# Reading a nanobody interface on the strands and proline loop of endonuclease-8

The site poses a mixed chemical problem. Exposed strands carry basic side chains close to an acidic residue and a tryptophan, while the neighbouring loop is mostly proline, glycine and valine, with little charge to grip. A binder must satisfy both surfaces at once. The target was endonuclease-8 from Actinomycetes, possibly a single domain of it; enzymes of this family remove oxidized bases from DNA. The binder was a nanobody. Structures and outcomes alike were computed, not measured, so whether any of these proteins really binds is unknown.

Target sequence: MRLDAAIGKLRLAAVPEGHSIHRLAARHAELFAGDKVHAASPQGRFAEGAARLAGTVLEGTEAYGKHLLHHYAGELTLHVHLGLYGKFADGPGEPPPPVGQVRLRLTSDLHWLDLRGPTACELLTPPEVAALRERLGPTRCAPTPTRPGRTPGSPAARRRSRRCCWTSPWWPARG

Starting nanobody sequence: QVQLVESGGGLVQPGRSLRLSCAASGYDLSNYLMAWYRQAPGKQRELVASIEDEEYIEYADSVKGRFTISRDNGKNTVYLQMNSLKPEDTAVYYCNVPEKNYWGQGTQVTVSS

Predicted starting complex, target first:
């Protein structure tokens, strides 16, 4: 039975993104971890970020809830949130000429990866990653107040709640 | 599994028309960008046309005004109407889903006197 085709259509609309993001993180590590990457933004909206990624080595990936993180050498983290319409494609060898709104193209000698339509695609420093985790960390345990930096100097900004009942900085329930 | 099957290629004289079809099965592609690429012998694969919906259609400069891409989501099929064909249009034409990296096996178009 071709359950995957019917499920795939429904899964684009209904499947929890956390499970899907975990598989993407594992796939991207399989394709690129340990390699220097070339990076470009064919649509242009991430050109500065792509320039900063170019020539760096991917050290690892993780899914943090619905968020994908790539950790590169030099304390540089790519943060992607796909939302409902964000999509990755990948393949071996030379990529096809880009088409549509490719936000980020990563390539190595052996593989390529295209990102289209994410709700977030940005580079984060280690403090910014920590701030992201604080904002998102209790998604499975307890709600964390959103926007702790809305008011400069707010108590929430100075003190990240250390605790969700479990947090997974690099291994977000990969199983 | 998604399968893309191109049809409609063939040998035609310059100035004639062909209509290529790409029927998809195994997945509803209504919300996906669809593209036609072509590759002539000894050349790199190039984008010919792409369609997301009626408002987001792209064409290579070399085919603008002669080729029309369209889709019928009820049939899960994308088309390439190729008018005023030239010998330079000779290539294998591939249907592609860029957002999934799915490709058909291609259909040959040969334009020759």

Residues are numbered sequentially along each chain. In the starting model, binder L33 (CDR1), L47 (framework) and P98 (CDR3) lay against target V99. Binder Y37 and W103, both framework, covered the target prolines, P96 and P97 for Y37 and P96 for W103. In CDR3, binder E99 formed a salt bridge with target K87 and also touched R116, while the N101 side chain hydrogen-bonded to the backbone of target D90 and rested on W112. In CDR1, binder Y27 met target L12 and Y32 met K87.

## Around V99: CDR1 and the start of CDR3

The first mutant combined L33->I and P98->A. It was far inferior by the score, so the parent sequence was kept. Both binder residues had rested on target V99, and the backbone of P98 had also hydrogen-bonded to R116. The mutant could not be placed on the target with confidence, so its new contacts are unknown. Alanine offers less nonpolar surface than proline, which may have contributed, but the two mutations were not separated.

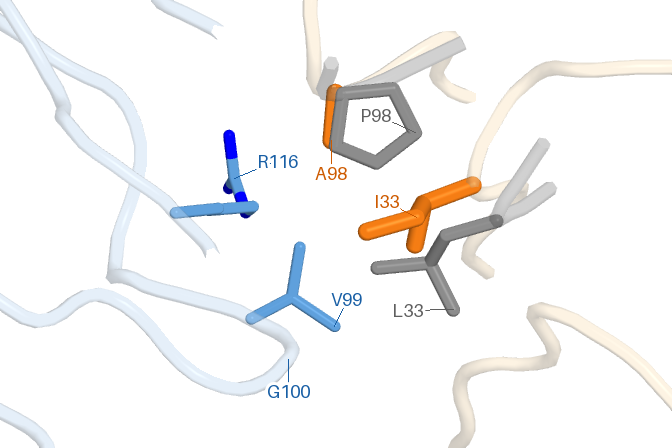
Close-up of L33->I and P98->A near target V99, G100 and R116, with the old side chains gray, the new ones orange and the target's residues blue. In every panel, a dashed line is a polar contact in that particular model; only those that persist from model to model count as bonds in the text.

The next mutant carried G26->S in CDR1 and S50->D in CDR2. It was expected to reduce affinity greatly, and the parent sequence stayed in place. G26 had no lasting contact with the target, and S50 only grazed V99. Aspartate would bring a charge towards that nonpolar valine, a possible penalty, yet such slender contacts do not explain so large a loss. Again the model gave no trustworthy placement.

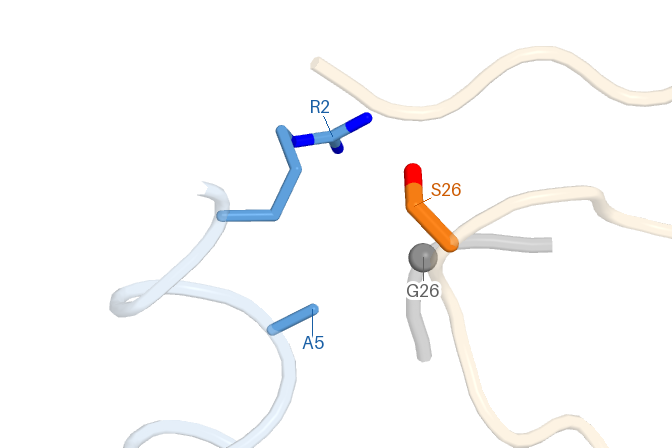
Close-up of G26->S, laid onto the earlier design's pose, with target R2 and A5.

P98->E and E99->G were then made together in CDR3. Predicted binding was greatly reduced, and the mutant was set aside. The parent's P98 lay on target V99, with its backbone bonded to R116, while E99 paired with K87. Glycine has no side chain and so cannot supply the negative charge that had faced these basic residues, a likely part of the loss. With no reliable pose, the share due to P98->E remained open.

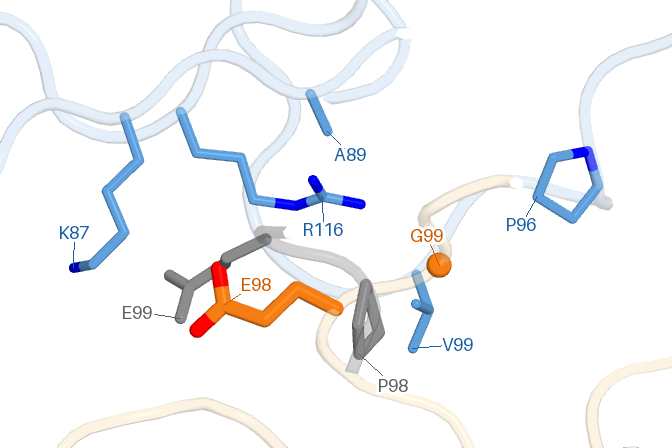
Close-up of E99->G and P98->E, laid onto the earlier design's pose, with target K87, A89, P96, V99 and R116.

P98->E returned in another mutant, this time beside N101->F. The pair was predicted to weaken binding severely, leaving the parent sequence unchanged. Here E99 was intact, but the N101 side chain, which had bonded to the backbone of target D90 and rested on W112, was replaced. Phenylalanine could suit the tryptophan, but its side chain cannot form that hydrogen bond, which may be why the exchange failed. The new arrangement was too uncertain to read, and P98->E may have done part of the damage.

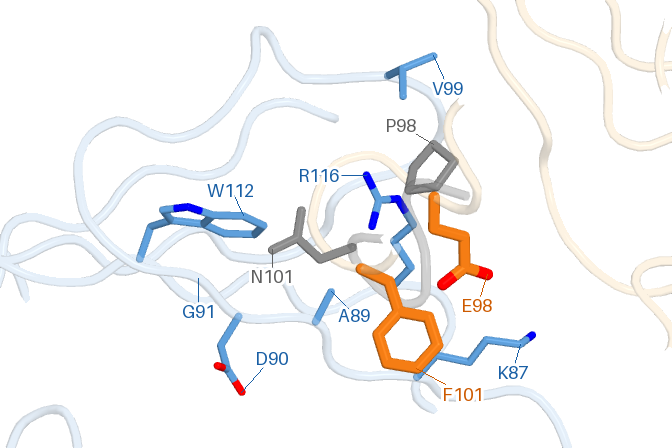
Close-up of N101->F and P98->E, laid onto the earlier design's pose, with target K87, A89, D90, G91, V99, W112 and R116.

## CDR1 and its neighbours

Y27->E and D28->K swapped two adjacent CDR1 residues. Predicted binding was essentially unchanged, and the parent sequence was retained. Y27 had touched target L12, whereas D28 had no lasting contact. In the mutant neither position held on to the target, and the binder's pose shifted. The contact with L12 therefore seemed to matter little, at least when both residues changed together.

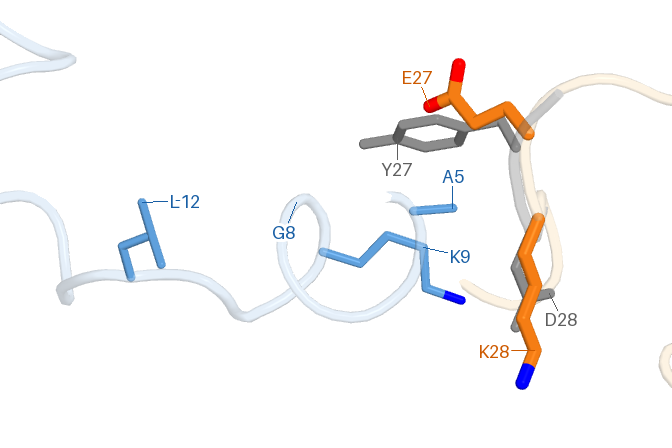
Close-up of Y27->E and D28->K with target A5, G8, K9 and L12.

E58->N in CDR2 and K100->I in CDR3 were tested as a pair. The mutant was far inferior by the score and was not carried forward. E58 had lightly brushed target V99 and G100, and K100 had done the same to A89. Both mutations removed a charge, but neither residue had a charged partner among its recorded contacts. The contacts do not account for the size of the drop, and no dependable pose emerged to clarify it.

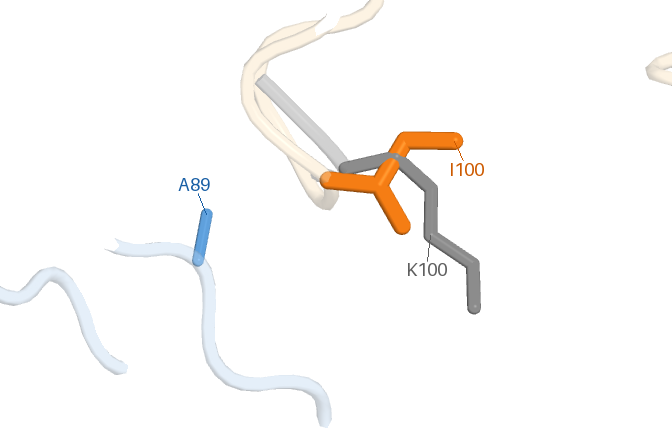
Close-up of K100->I, laid onto the earlier design's pose, with target A89.

Y27->R and L33->F came next, both in CDR1. This mutant was expected to hurt binding badly, so the parent sequence remained. Y27 had already given way to glutamate without a predicted cost, though alongside D28->K, which makes L33->F the stronger suspect. L33 lay against target V99, and the bulkier, rigid phenylalanine ring may not have fitted the same space. That stays an inference, since the mutant's position on the target was unresolved.

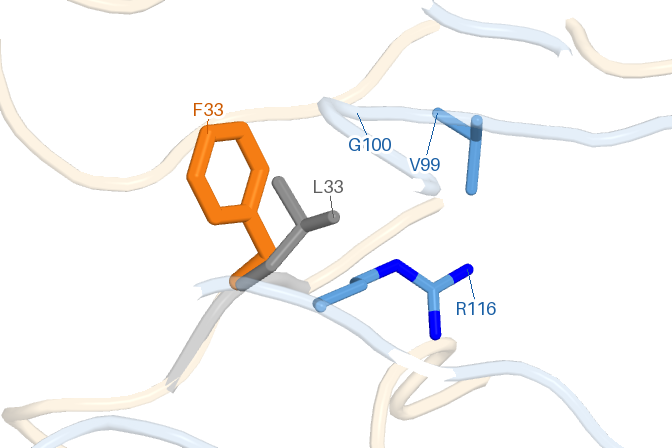
Close-up of L33->F, laid onto the earlier design's pose, with target V99, G100 and R116.

D28->R and Y32->L were also paired in CDR1. The mutant was superior by the score and became the new parent sequence. D28 had made no lasting contact, and R28 made none either. Y32 had rested on target K87, but L32 let go of it, and the whole pose shifted. The local contacts do not explain the gain. Arginine does replace a negative charge with a positive one, but nothing in the model ties that change to a target residue.

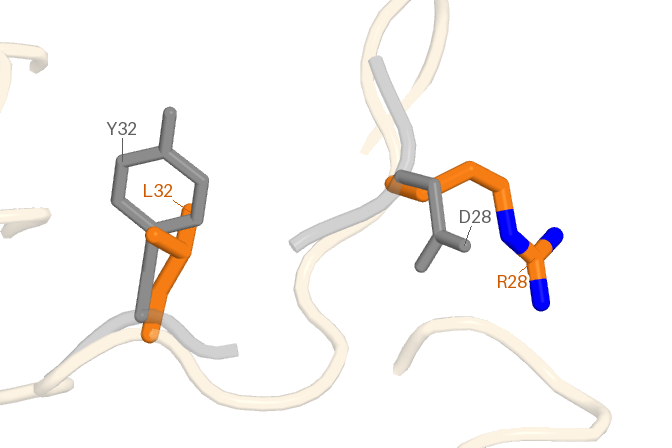
Close-up of Y32->L and D28->R, with the old binder laid onto the new pose and no target residue close enough to be drawn.

## CDR3 against the charged strands

E99->Y and Y102->F were introduced into this new parent. Affinity was expected to fall sharply, and the mutant was dropped. After the shift in pose, E99 touched target R116, and Y102 only skimmed K9 and A13. Tyrosine at position 99 is larger and lacks glutamate's negative charge, a plausible cost beside a basic arginine. Y102->F is the milder change, but the two were not tested apart, and the mutant had no credible pose.

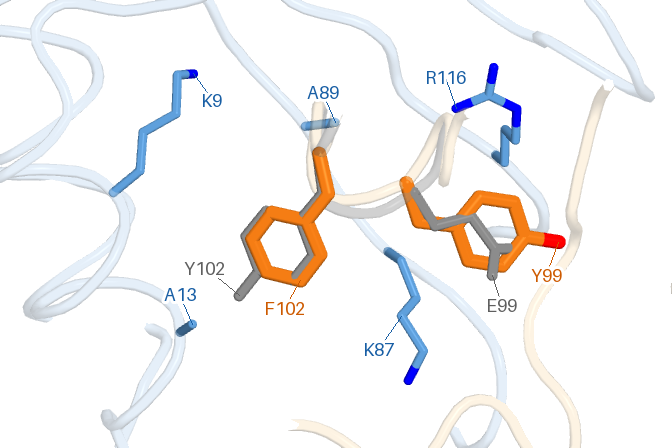
Close-up of E99->Y and Y102->F, laid onto the earlier design's pose, with target K9, A13, K87, A89 and R116.

The following mutant joined L33->A in CDR1 to N101->D in CDR3. It was predicted to weaken binding by a wide margin, and the parent sequence held. L33 still covered target V99, and the N101 side chain still bonded to the backbone of D90 while resting on W112. Aspartate is close to asparagine in size but negatively charged, so repulsion from acidic D90 is a reasonable suspicion. The loss of leucine's bulk could matter just as much, and the model could not settle on a pose.

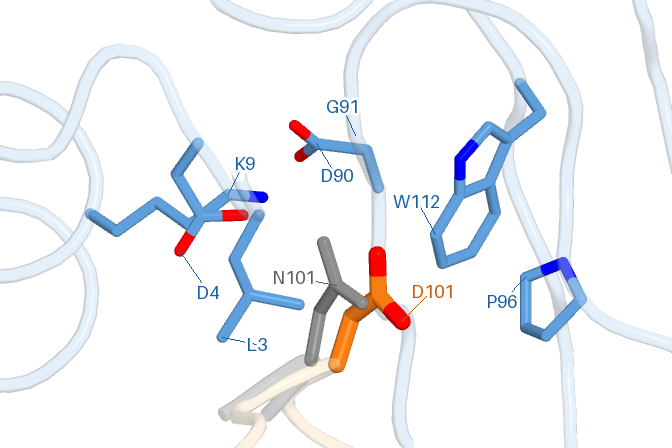
Close-up of N101->D, laid onto the earlier design's pose, with target L3, D4, K9, D90, G91, P96 and W112.

E99->Q and Y102->D followed, both in CDR3. The result was far inferior by the score, and the parent sequence was kept. Glutamine nearly matches glutamate in size but carries no charge, so the loss fits the idea that a negative charge is useful near target R116. Y102 had made only a glancing contact with K9 and A13, yet the aspartate there might also have contributed. Where the mutant would sit was left unclear.

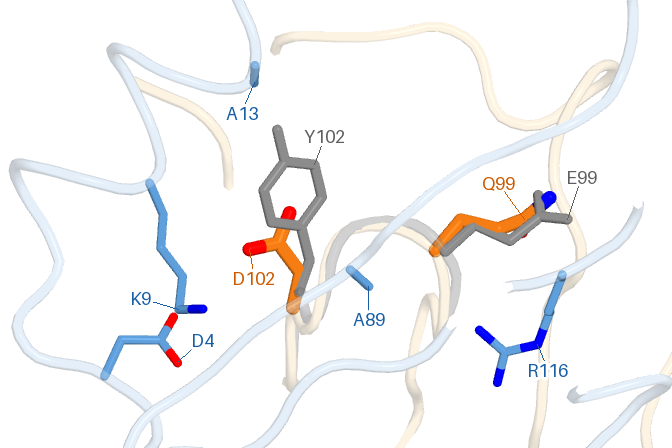
Close-up of E99->Q and Y102->D, laid onto the earlier design's pose, with target D4, K9, A13, A89 and R116.

N101->H and Y102->I were then combined. Predicted binding was again greatly reduced, and the mutant was rejected. Histidine can form hydrogen bonds, so losing that ability altogether cannot be the explanation. Its larger ring may simply not have fitted where the N101 side chain had met the D90 backbone and W112 of the target. No firm pose was available to test this, and the part played by Y102->I was unknown.

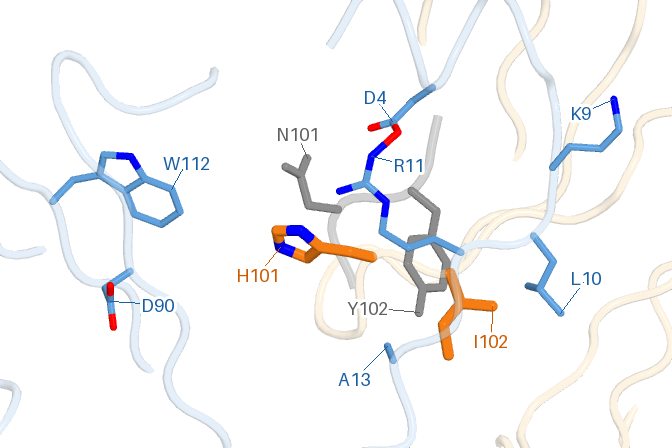
Close-up of N101->H and Y102->I with target D4, K9, L10, R11, A13, D90 and W112.

Y102->I was made again, now with L32->R in CDR1 and N101 left intact. The mutant was expected to enhance affinity greatly, and it became the parent sequence. The contacts offer no ready reason. R32 came close to target K87, a residue of like charge, which would normally be unfavourable, and I102 gave up the faint touch that Y102 had made on K9 and A13. Still, Y102->I was evidently tolerable in this pairing, which shifts suspicion for the previous loss towards N101->H.

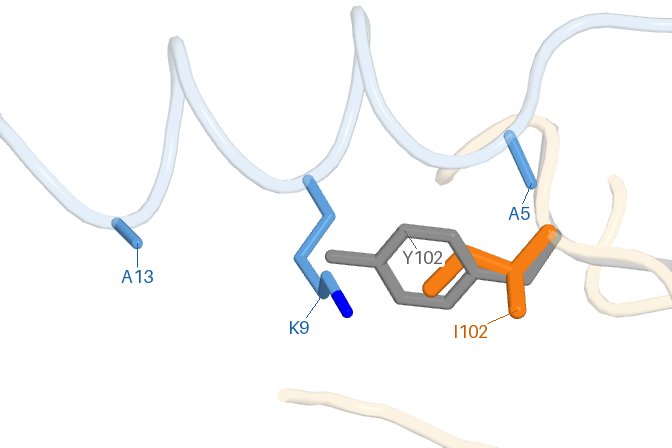
Close-up of Y102->I with target A5, K9 and A13.

N101->L and I102->M altered neighbouring CDR3 residues. Together they were predicted to weaken binding heavily, so the parent sequence stood. I102 had no steady partner on the target, whereas N101 kept its side-chain hydrogen bond to the D90 backbone and its contact with W112. Leucine is nonpolar and cannot make that bond, a probable cost. The model offered no secure placement, and the mutations were not separated.

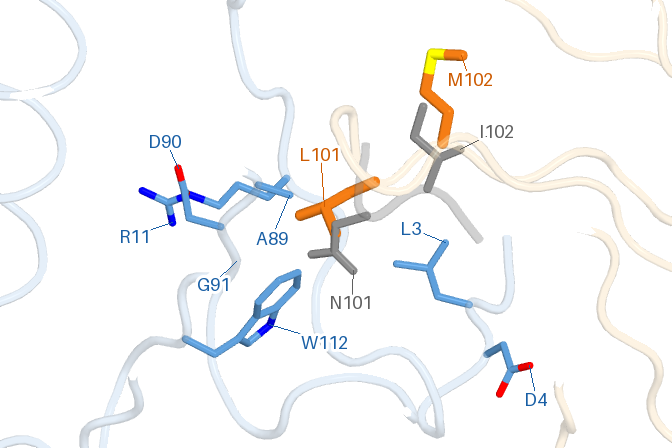
Close-up of N101->L and I102->M with target L3, D4, R11, A89, D90, G91 and W112.

## The acidic position and the valine contact

Y56->Q in CDR2 was coupled with E99->D in CDR3. This mutant was superior by the score and was carried forward as the parent sequence. Position 56 touched nothing on the target before or after. E99 had rested on target K87; D99 kept that contact and gained a salt bridge with R116 as the pose shifted. Aspartate is shorter but keeps the negative charge, which suits two basic neighbours. The gain belongs to the pair, since neither mutation was tested alone.

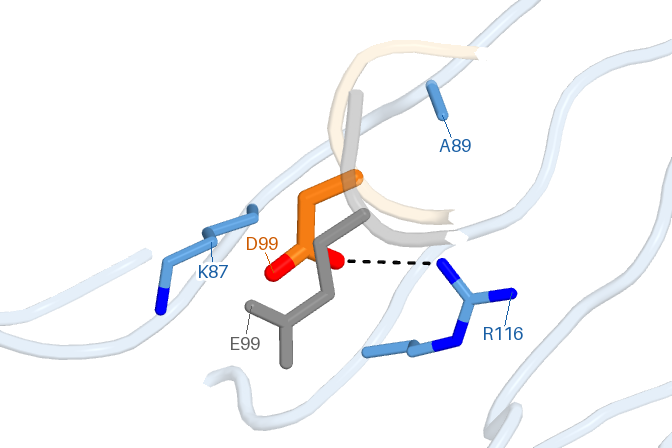
Close-up of E99->D with target K87, A89 and R116.

A35->S in CDR1 and P98->N in CDR3 came as a pair. The mutant was expected to reduce affinity greatly, and the parent sequence was retained. P98 lay on target V99, which A35 barely reached. Asparagine is polar where proline had offered nonpolar surface to a valine, so a poorer match is likely. A35->S cannot be cleared, however, and the mutant's contacts could not be read.

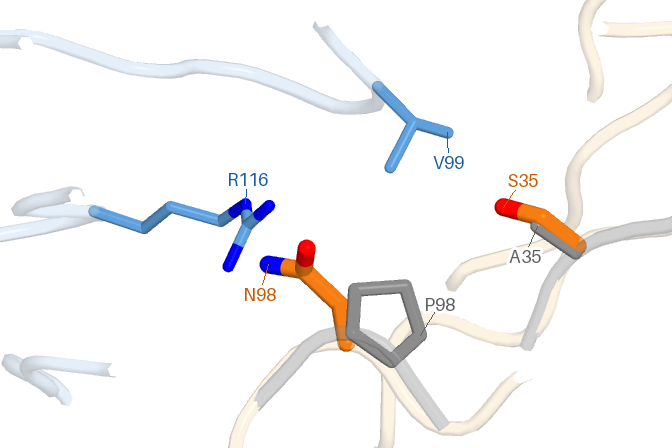
Close-up of P98->N and A35->S, laid onto the earlier design's pose, with target V99 and R116.

A35->L was joined to N101->W. Predicted binding was much reduced, and the mutant was discarded. Both replacements are considerably larger than the originals. Crowding is therefore a fair inference, either where A35 sat near target V99 or where N101 met the D90 backbone and W112. Without a confident model, the two sites could not be told apart.

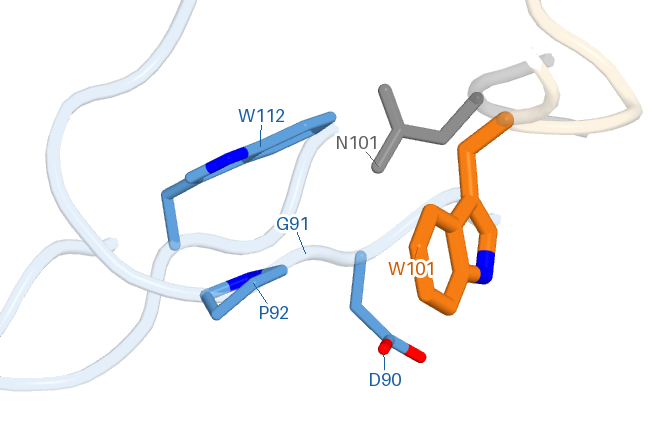
Close-up of N101->W, laid onto the earlier design's pose, with target D90, G91, P92 and W112.

P98->R and D99->W changed adjacent CDR3 residues. The pair was far inferior by the score, and the parent sequence was left as it was. P98 had covered target V99, while D99 had touched K87 and formed the salt bridge with R116. The mutant trades a negative charge for none and adds a positive one near basic residues, which probably disfavours it. Its pose was too doubtful to show more.

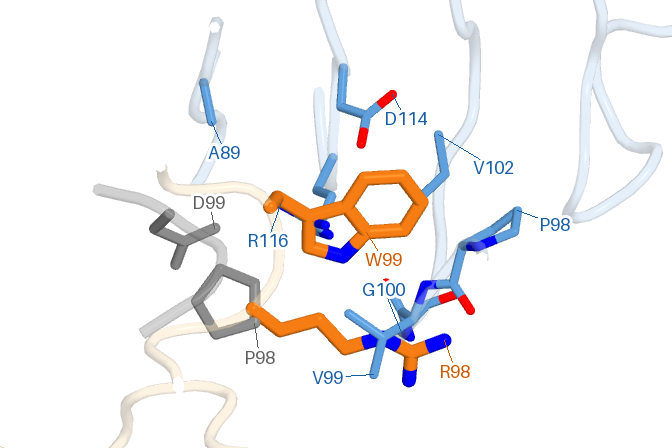
Close-up of D99->W and P98->R, laid onto the earlier design's pose, with target A89, P98, V99, G100, V102, D114 and R116.

## The best design

The best design carried D28->R, Y32->R (reached by way of leucine), Y56->Q, E99->D and Y102->I. By the score it was far superior to the starting sequence, and its interface was modelled with confidence.

Final nanobody sequence: QVQLVESGGGLVQPGRSLRLSCAASGYRLSNRLMAWYRQAPGKQRELVASIEDEEQIEYADSVKGRFTISRDNGKNTVYLQMNSLKPEDTAVYYCNVPDKNIWGQGTQVTVSS

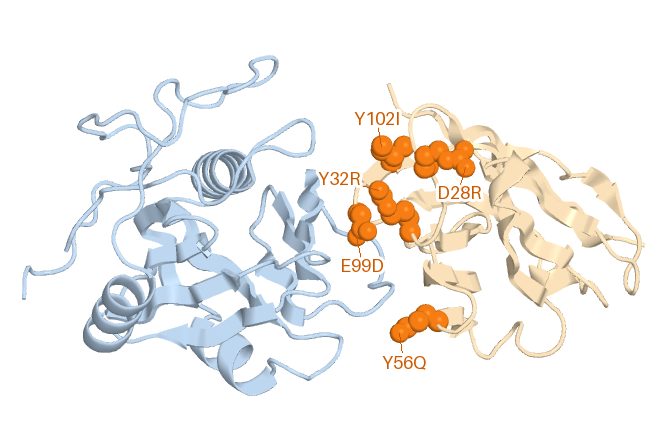
The whole final complex, with the target pale blue, the binder pale orange and the side chains that differ from the start shown as orange spheres.

## What this target wants from a binder

The predictions favor a nonpolar patch facing target V99, built from binder L33, L47 and P98. Isoleucine, phenylalanine and alanine at position 33 all appeared in mutants that fell far behind, as did alanine, glutamate, asparagine and arginine at position 98. Each had a companion mutation, so the case for keeping leucine and proline is consistent rather than proven. Y37 and W103 cover the target's prolines with aromatic surface, and the Y37 side chain also bonds to the backbone of P97. Those two and L47 were never varied, so their value is inferred from contacts alone.

At position 99, the predictions favor a short acidic side chain facing target K87 and R116. Aspartate appeared in an improved pair, while glycine, tyrosine, glutamine and tryptophan, none of them negatively charged, all came in mutants with large predicted losses.

At position 101, they favor asparagine, which is small, polar and uncharged, bonding to the D90 backbone beside W112. Phenylalanine, aspartate, histidine, leucine and tryptophan all accompanied large losses. Bulk, lost polarity or added negative charge is best avoided there.

Positions 28, 32, 56 and 102 accepted changes within improved pairs, but their contacts do not show why, and phenylalanine, aspartate and methionine at 102 came in poor mutants. Positions 26, 35, 50, 58 and 100 touched the target weakly or not at all, yet mutants altering them fared badly. A weak contact is therefore no guarantee that a position is free to change.